Scientist: The target is an rRNA methyltransferase from Acidobacteriota, possibly just one domain: MLPVHVVLHQVRSLYNVGSFFRTADGAGVAQVVLSGITARPPRKEIAKTALGAEDSVPWVGVDDLPAWMDTFAGSGGQLAAIETTPAAIDLYDWTPTWPVAVLFGHEVEGLPGDLLARCHVHVRVPMLGTKGSLNVATAGGVVLYELLRKHRHR

The starting design is an 84-residue minibinder: SEEEEERKLEQIVNSIVFSMKIYQKMGYPPEQLKNSKKILLRQLKGYDLERAIRILERKLETADPESAEAIRQIIAAIREKMAQ

This is the structural model for those sequences.
């Protein structure tokens, strides 16, 4: 069991949501948190990419994400925004504390500034080519499996 | 091995307890929590539920008040599932 909570805030694509579930199942993630417009199971589009992972990975829908974040942090959890802010540190240089929530935002807009300000750390996936970002579900895969690696070596 | 399976079960139990503490603090309506609890307990599928209760009972002995409340709710939910 990986003590990671994956927050999907305003993720528009149901196929991305399903991909996150499949990745979370593979990495042994503790929970998926579905916030804002992010679709919640059951949905056929989610099922197409989740391939049943939506039935094995715990998840919760959250209407008040700031309150959830304050509660998670107040309970001893680290809040990490996956973003490319100027304050962001390289994923591979980051030493998380556990449990950790990793927050992913809208495919185009990312995470809003008020949520970013609530996070303890901003973490970027380093980009060495011509593109400035990855598809959010692809970034999820990179982040979750790096967290699995870090937790195994702690 | 049986030792490895026990360790995995304890990790799942710890995760469920932490999530339940969050649910308690959020103050969600009972109907919303009912579904979330069912999904959390699905992680116990294929595990010995009596062993899960014994792990929870041991944790209850040293739990702070918030953890104790979460643990008691999880034990009750597991016992309800076992009665079905």

Where do they meet?

Colleague: Binder helix 1 lies across the target's Trp68, Thr71, Phe72 and Ser75, reaching Pro99 and the Gln31 and Val60 strands. Helix 2 meets the target's Pro58, and both helices touch its Met1. However plausible, all these structures and binding outcomes are computed, not measured.

Scientist: Each trial edits the working design, the best so far. What happens to binding with Leu40→Asn, in helix 2?

Colleague: It probably deteriorates sharply. Leu40 rests against the target's Pro58, and with Asn no reliable pose emerges. A shorter, polar side chain presumably covers that nonpolar ring poorly.

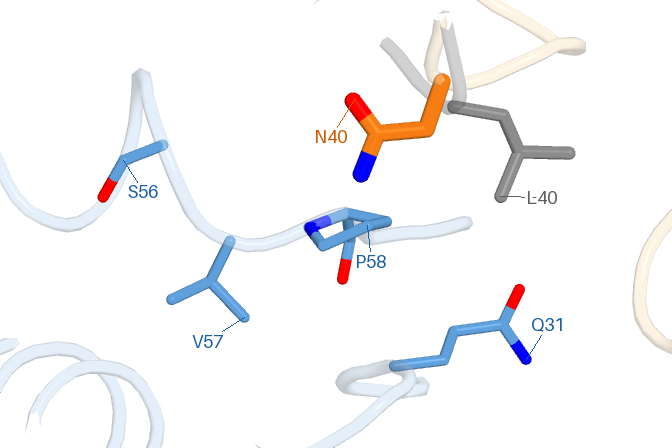
Leu40→Asn, overlaid on the earlier pose near target Gln31 and Pro58, with the old side chain gray, the new orange and target residues blue. Dashes in these pictures mark polar contacts in a single prediction; a bond that most other predictions lack is treated as absent in the text.

Scientist: Do Gln11→Glu and Lys25→Tyr, both in helix 1, weaken binding?

Colleague: Yes, greatly, by prediction. Gln11 only grazes target Met1, while Lys25 lies against target Thr71 and hydrogen-bonds to Ser75. The variant can't be placed with confidence, so either the added acid or the bulky ring could be responsible.

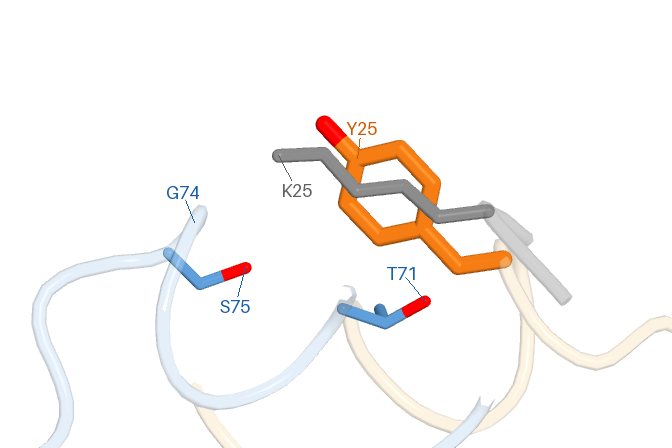
Lys25→Tyr beside target Thr71, Gly74 and Ser75.

Scientist: Is binding lost with Ser15→Trp in helix 1 and Gln32→Arg in helix 2?

Colleague: Yes, predicted binding declines steeply. Ser15 touches target Met1, and Gln32 hydrogen-bonds to the target's Gly61 backbone. The new pose is uncertain. Tryptophan may be too large here, but its effect can't be separated from arginine's.

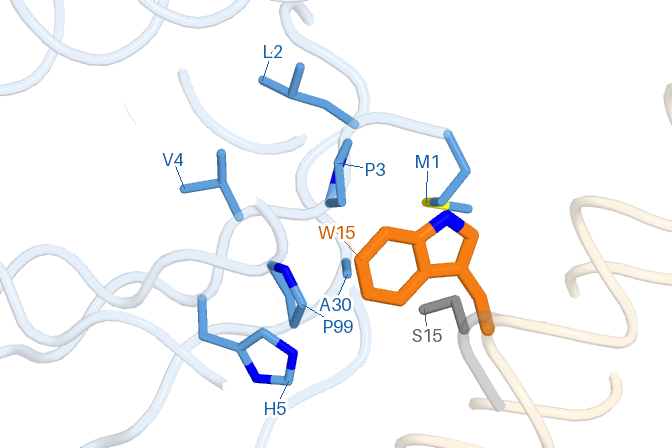
Ser15→Trp among target Met1, Pro3, His5, Ala30 and Pro99.

Scientist: What's your best estimate for Ser15→Thr alone: does it strengthen, weaken or preserve binding?

Colleague: Strengthens, by this estimate. Thr15 keeps the contact with target Met1 and adds Ala30, while binder Tyr23 trades packing against Val60 for Gln31. The extra methyl group plausibly fills a small nonpolar gap. Thr15 joins the working design.

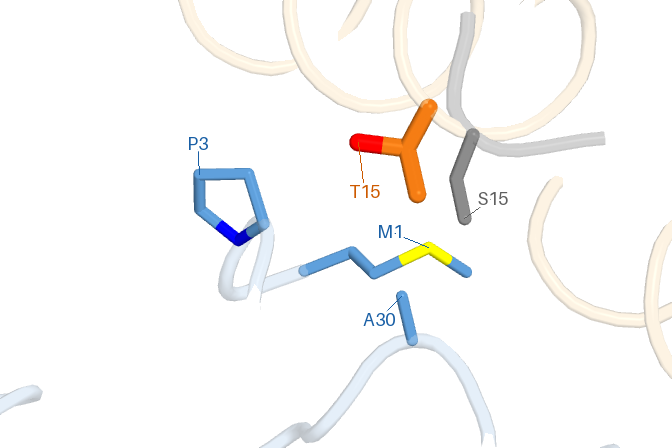
Ser15→Thr with target Met1, Pro3 and Ala30.

Scientist: Is the interaction likely to be reinforced by Lys25→His and, in helix 2, Ser36→Trp?

Colleague: No, likely undermined. His25 still touches target Thr71 but lacks lysine's bond to Ser75. Ser36 bonds to the target's Trp59 backbone, whereas Trp36 leans on Val60 and bonds to Gln31. Binder Tyr23 loses its hold on Gln31, so the indole may be displacing an existing partner.

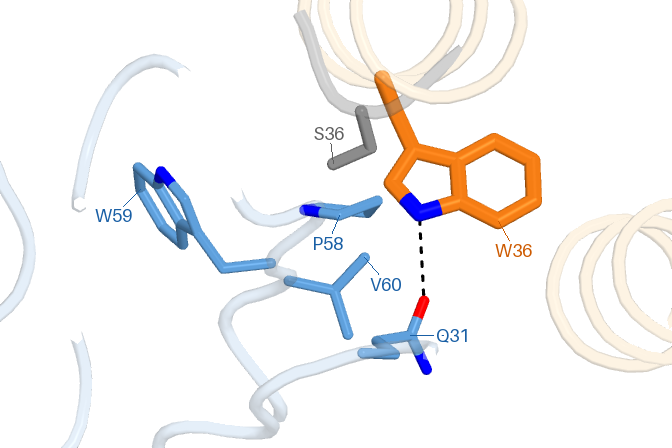
Ser36→Trp near target Gln31, Pro58, Trp59 and Val60.

Scientist: Is binding lower or higher after Gln11→Tyr?

Colleague: Much lower, as modelled. Gln11 brushes the target's Met1, His151 and Arg154, and tyrosine still brushes Met1 and Arg154. So small a change in contacts doesn't explain the drop.

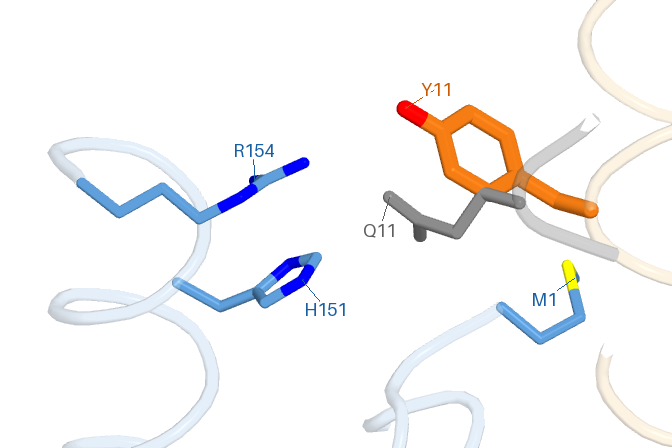
Gln11→Tyr near target Met1, His151 and Arg154.

Scientist: What happens with Phe18→Glu, in helix 1, together with Ser36→Thr?

Colleague: Binding probably deteriorates badly. Phe18 nestles against target Phe72, Ser75 and Pro99, but glutamate finds no lasting partner. Thr36 lacks serine's bond to the target's Trp59 backbone. The binder shifts, and its Ile22 and Lys25 leave Thr71. I suspect a charge suits that largely nonpolar patch poorly, though both edits may contribute.

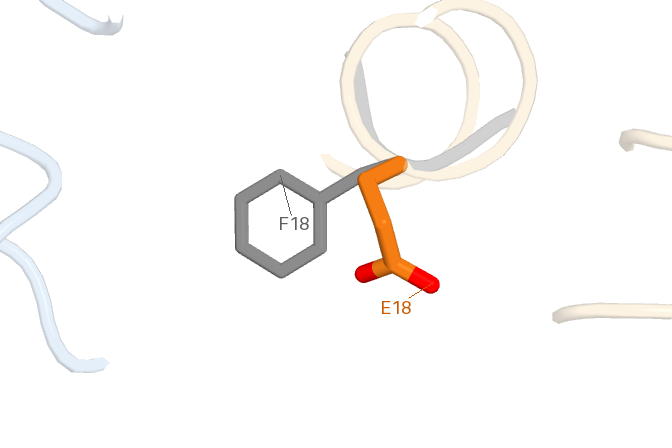
Phe18→Glu, with the old binder overlaid on the new pose and no target residue close enough to draw.

Scientist: Does Lys25→Ile with Gln43→Glu, in helix 2, weaken binding?

Colleague: No, the pair is predicted to strengthen it. Ile25 stays against target Thr71 without the Ser75 bond, and Glu43 touches Met1 as glutamine does. Elsewhere, binder Lys21 gains contact with Ser75, Ser36 with Pro58 and Leu40 with Met1. That broader packing may explain the gain, but neither edit can be credited alone. Both carry forward.

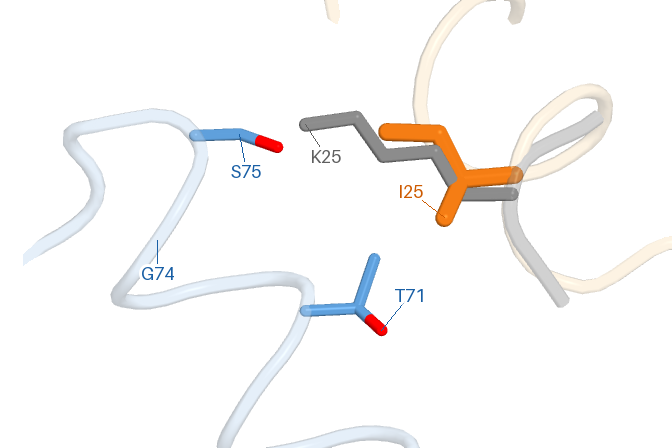
Lys25→Ile beside target Thr71, Gly74 and Ser75.

Scientist: Is binding lost with the reversal Ile25→Lys plus Leu40→Tyr?

Colleague: No, the prediction is a gain. Lys25 recovers its bond to target Ser75. Tyr40 keeps leucine's contacts with target Met1 and Pro58 and adds a hydrogen bond to the Ala30 backbone. A ring tipped with a hydroxyl seems suited to doing both jobs, although the edits share the result. Binder Gln11 and Gln32 lose bonds to Arg154 and Gly61, evidently an affordable cost. The working design now carries Thr15, Tyr40 and Glu43, with Lys25 restored.

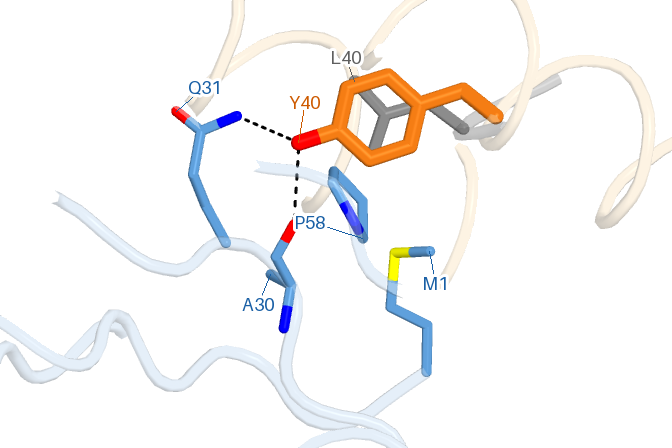
Leu40→Tyr with target Met1, Ala30, Gln31 and Pro58.

Scientist: How would you estimate the effect of Lys25→Ala with Tyr28→Ser, in the loop after helix 1?

Colleague: They weaken binding greatly, by this estimate. Ala25 hardly reaches target Thr71 and cannot bond to Ser75, while Ser28 only skims the Val60 that tyrosine covers. Shortening both side chains probably sacrifices too much buried surface.

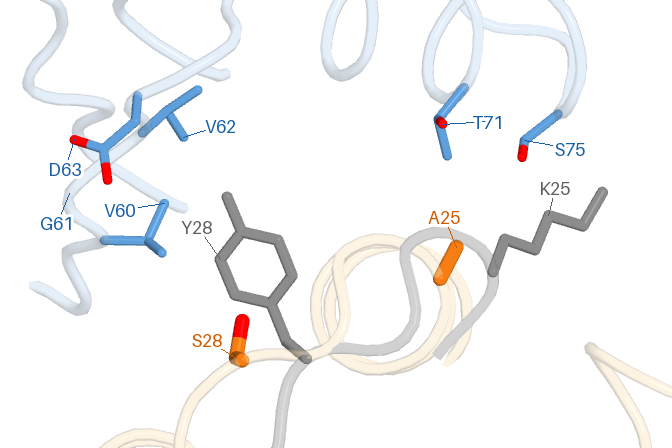
Tyr28→Ser and Lys25→Ala near target Val60, Thr71 and Ser75.

Scientist: Are Ile22→Phe in helix 1 and Ile39→Met in helix 2 likely to reinforce the interaction?

Colleague: No, they likely undermine it. Phe22 meets the same target residues as isoleucine: Trp68, Thr71 and Phe72. Met39 keeps target Pro58 but swaps Ser56 and Val57 for Met1 and Val29. The binder moves, and its Tyr23 loses the Gln31 bond and Val60 contact. Both replacements are nonpolar, so shape may be the difficulty.

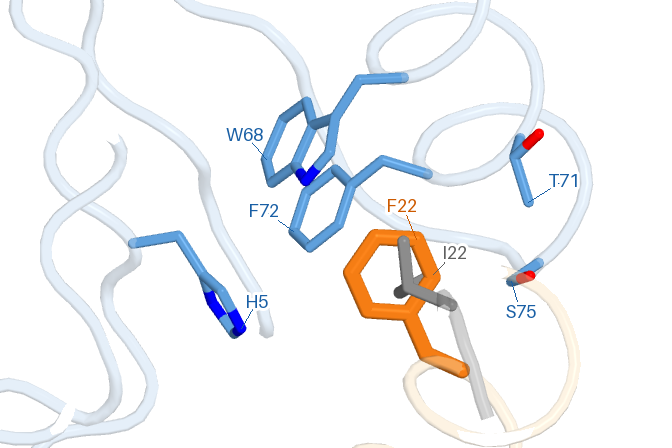
Ile22→Phe against target Trp68, Thr71 and Phe72.

Scientist: Is binding lower or higher after Tyr23→Met, in helix 1, and Ile39→Val?

Colleague: Neither; it's predicted to be essentially the same. Tyr23 hydrogen-bonds to target Gln31 and Trp68 and touches Val60, whereas methionine keeps only Val60. Val39 retains only target Pro58. New contacts may compensate: binder Ile12 and Ile16 reach Met1, and Tyr28 bonds to the Gly61 backbone. The working design stays unchanged.

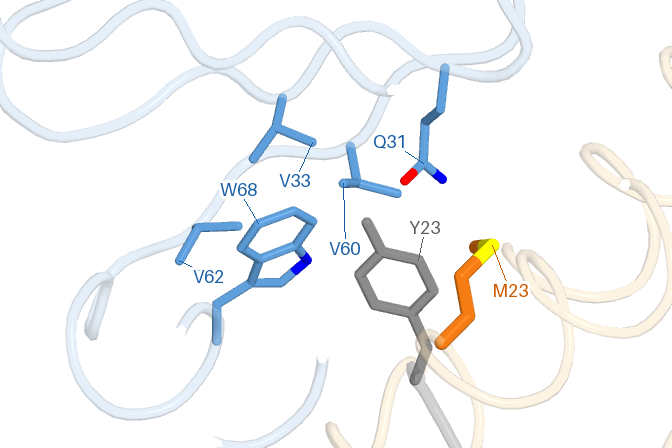
Tyr23→Met near target Gln31, Val60 and Trp68.

Scientist: What happens when the binder carries Phe18→Glu and Lys25→Gln?

Colleague: Binding probably falls a long way. The edits remove the ring against target Phe72 and Pro99 and the lysine bonded to Ser75, and no dependable pose remains. Glu18 now accompanies a large loss with different partners, which casts suspicion on it without isolating it.

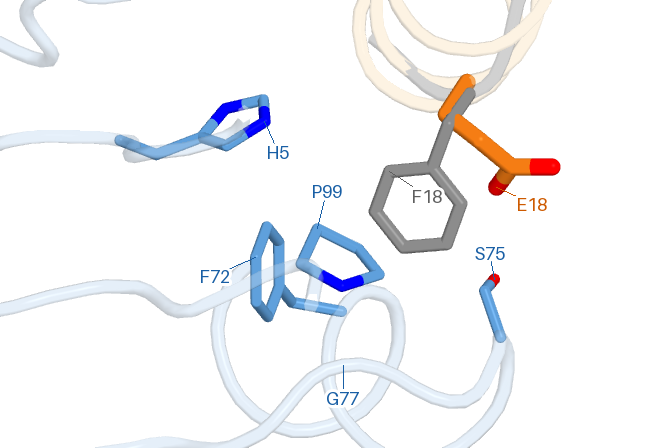
Phe18→Glu, overlaid on the earlier pose near target Phe72, Ser75 and Pro99.

Scientist: Does Met26→Val, in helix 1, with Ile39→Arg weaken binding?

Colleague: Yes, a large loss is expected. Met26 spans target Ala67, Trp68 and Thr71, and the shorter valine misses Ala67. Arg39 keeps target Pro58, touches Asp55 and bonds to the Val57 backbone, but gives up isoleucine's packing against Ser56 and Val57. The new polar contact apparently cannot repay these losses.

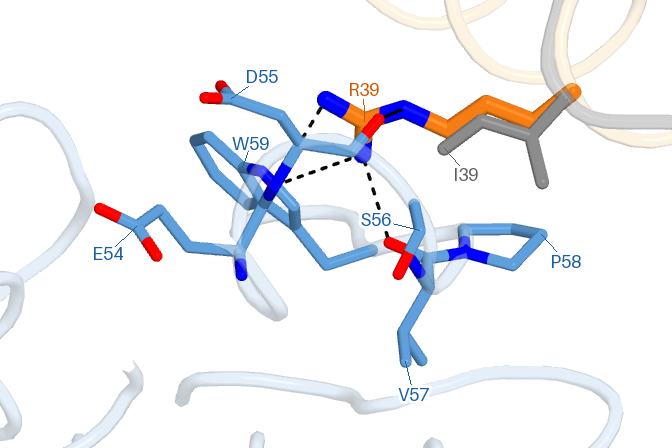
Ile39→Arg near target Asp55, Ser56, Val57 and Pro58.

Scientist: Is binding lost with Gln11→Glu and Phe18→Leu?

Colleague: Yes, computed binding declines sharply. Glu11 exchanges a bond to the target's Met1 backbone for one to His151 and a salt bridge with Arg154. Leu18 keeps target Phe72 and Pro99 but misses Ser75. Binder Ile22 also leaves Phe72, and Tyr23 and Lys25 lose bonds to Gln31 and Ser75. Either edit might unsettle helix 1, and the salt bridge doesn't rescue it.

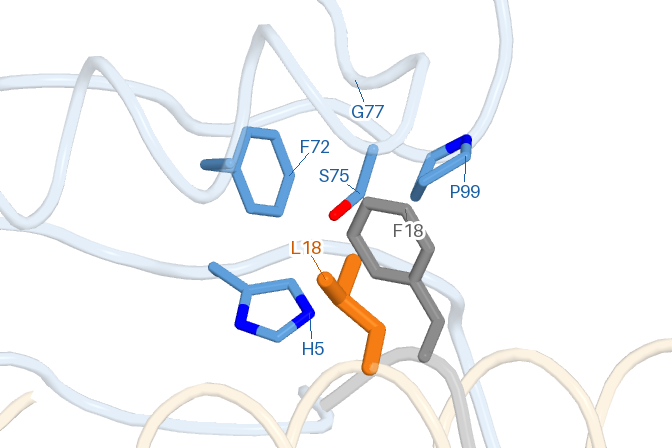
Phe18→Leu near target Phe72, Ser75 and Pro99.

Scientist: What's your best estimate for Arg42→Tyr, in helix 2?

Colleague: It weakens binding greatly, by this estimate. Arg42 only just reaches target Asp55 and Ser56, and tyrosine makes no persistent contact. Losing a positive charge near the aspartate might matter, but such faint contacts hardly account for the drop.

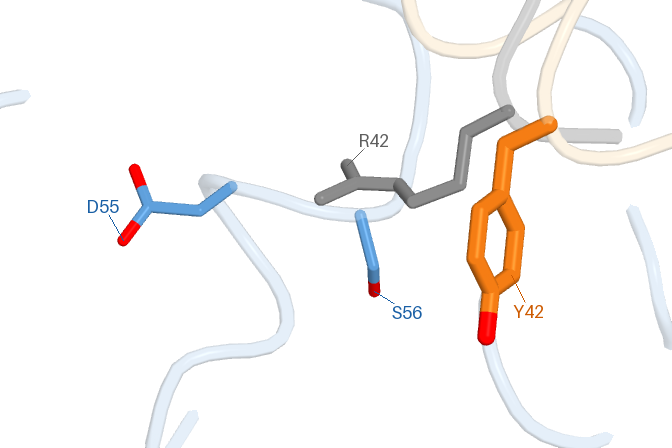
Arg42→Tyr near target Asp55 and Ser56.

Scientist: Is the interaction likely to be reinforced by Ile39→Arg on its own?

Colleague: No, likely undermined. Of the target's Ser56, Val57 and Pro58, arginine holds only Pro58, and binder Lys25 and Tyr40 lose their bonds to Ser75 and Ala30. This spot seems to prefer a compact nonpolar side chain. The predicted loss is milder than with Met26→Val included, suggesting that valine carries its own cost.

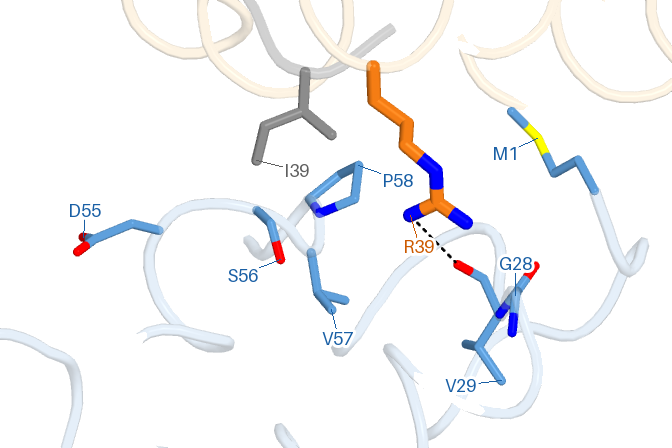
Ile39→Arg with target Asp55, Ser56, Val57 and Pro58.

Scientist: Is binding lower or higher after Met26→Gln and Tyr28→Leu?

Colleague: Far lower, in the prediction. Gln26 keeps target Trp68 but loses Ala67 and Thr71, while Leu28 still touches Val60. A polar amide may be a poor substitute for methionine against that helix, though removing the Tyr28 ring could matter too.

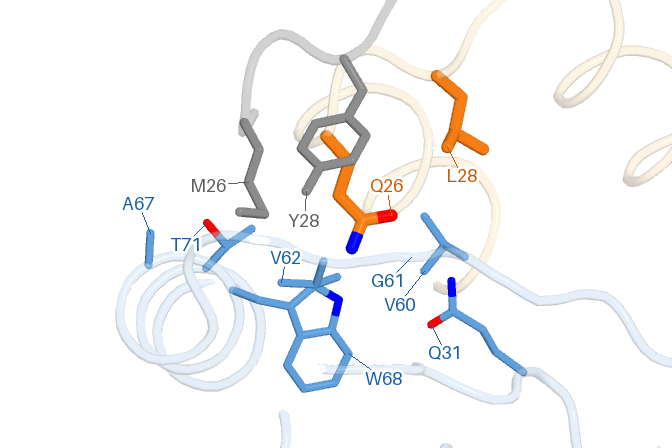
Met26→Gln and Tyr28→Leu near target Val60, Ala67, Trp68 and Thr71.

Scientist: Which design comes out best overall?

Colleague: The one carrying Ser15→Thr, Leu40→Tyr and Gln43→Glu. It has a confidently modelled interface and is predicted to bind far better than the starting design.

Its sequence is: SEEEEERKLEQIVNTIVFSMKIYQKMGYPPEQLKNSKKIYLRELKGYDLERAIRILERKLETADPESAEAIRQIIAAIREKMAQ

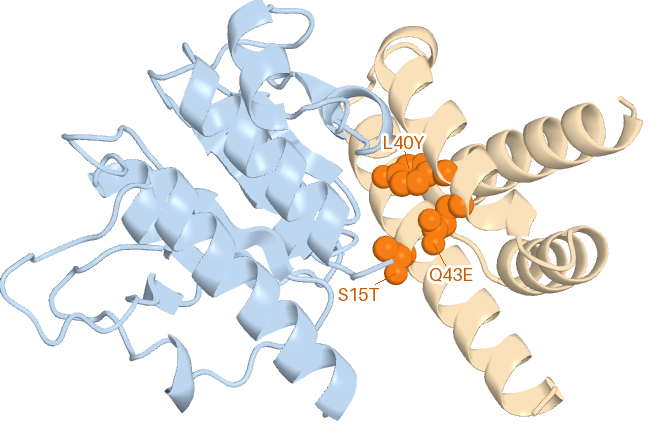
The final complex, with the target pale blue, the binder pale orange and side chains that differ from the start as orange spheres.

Scientist: So what does this target want from a binder?

Colleague: The predictions favor closely fitted, mostly nonpolar packing. On binder helix 1, that means aromatic Phe18 against target Phe72 and Pro99, branched Ile22 against Trp68, Thr71 and Phe72, and long Met26 reaching Ala67, with loop residue Tyr28 covering Val60. Those preferences come from paired edits, so they are tentative. Small Thr15 beside target Met1 has direct support.

On helix 2, they favor compact Ile39 by target Pro58, and Tyr40, which covers Met1 and Pro58 while bonding to the Ala30 backbone. Glu43 accompanies a predicted gain but is never tested alone. Binder positions 23 and 25 allow some latitude, since methionine and isoleucine, respectively, are tolerated alongside other edits.

The predictions argue against charged or polar replacements at binder positions 18, 26 and 39, asparagine at 40, and shrinking 25 and 28 together. They also favor keeping Gln11 and Arg42 over tyrosine, however light their contacts look. A new hydrogen bond or salt bridge appears to be a poor trade when the surrounding packing loosens.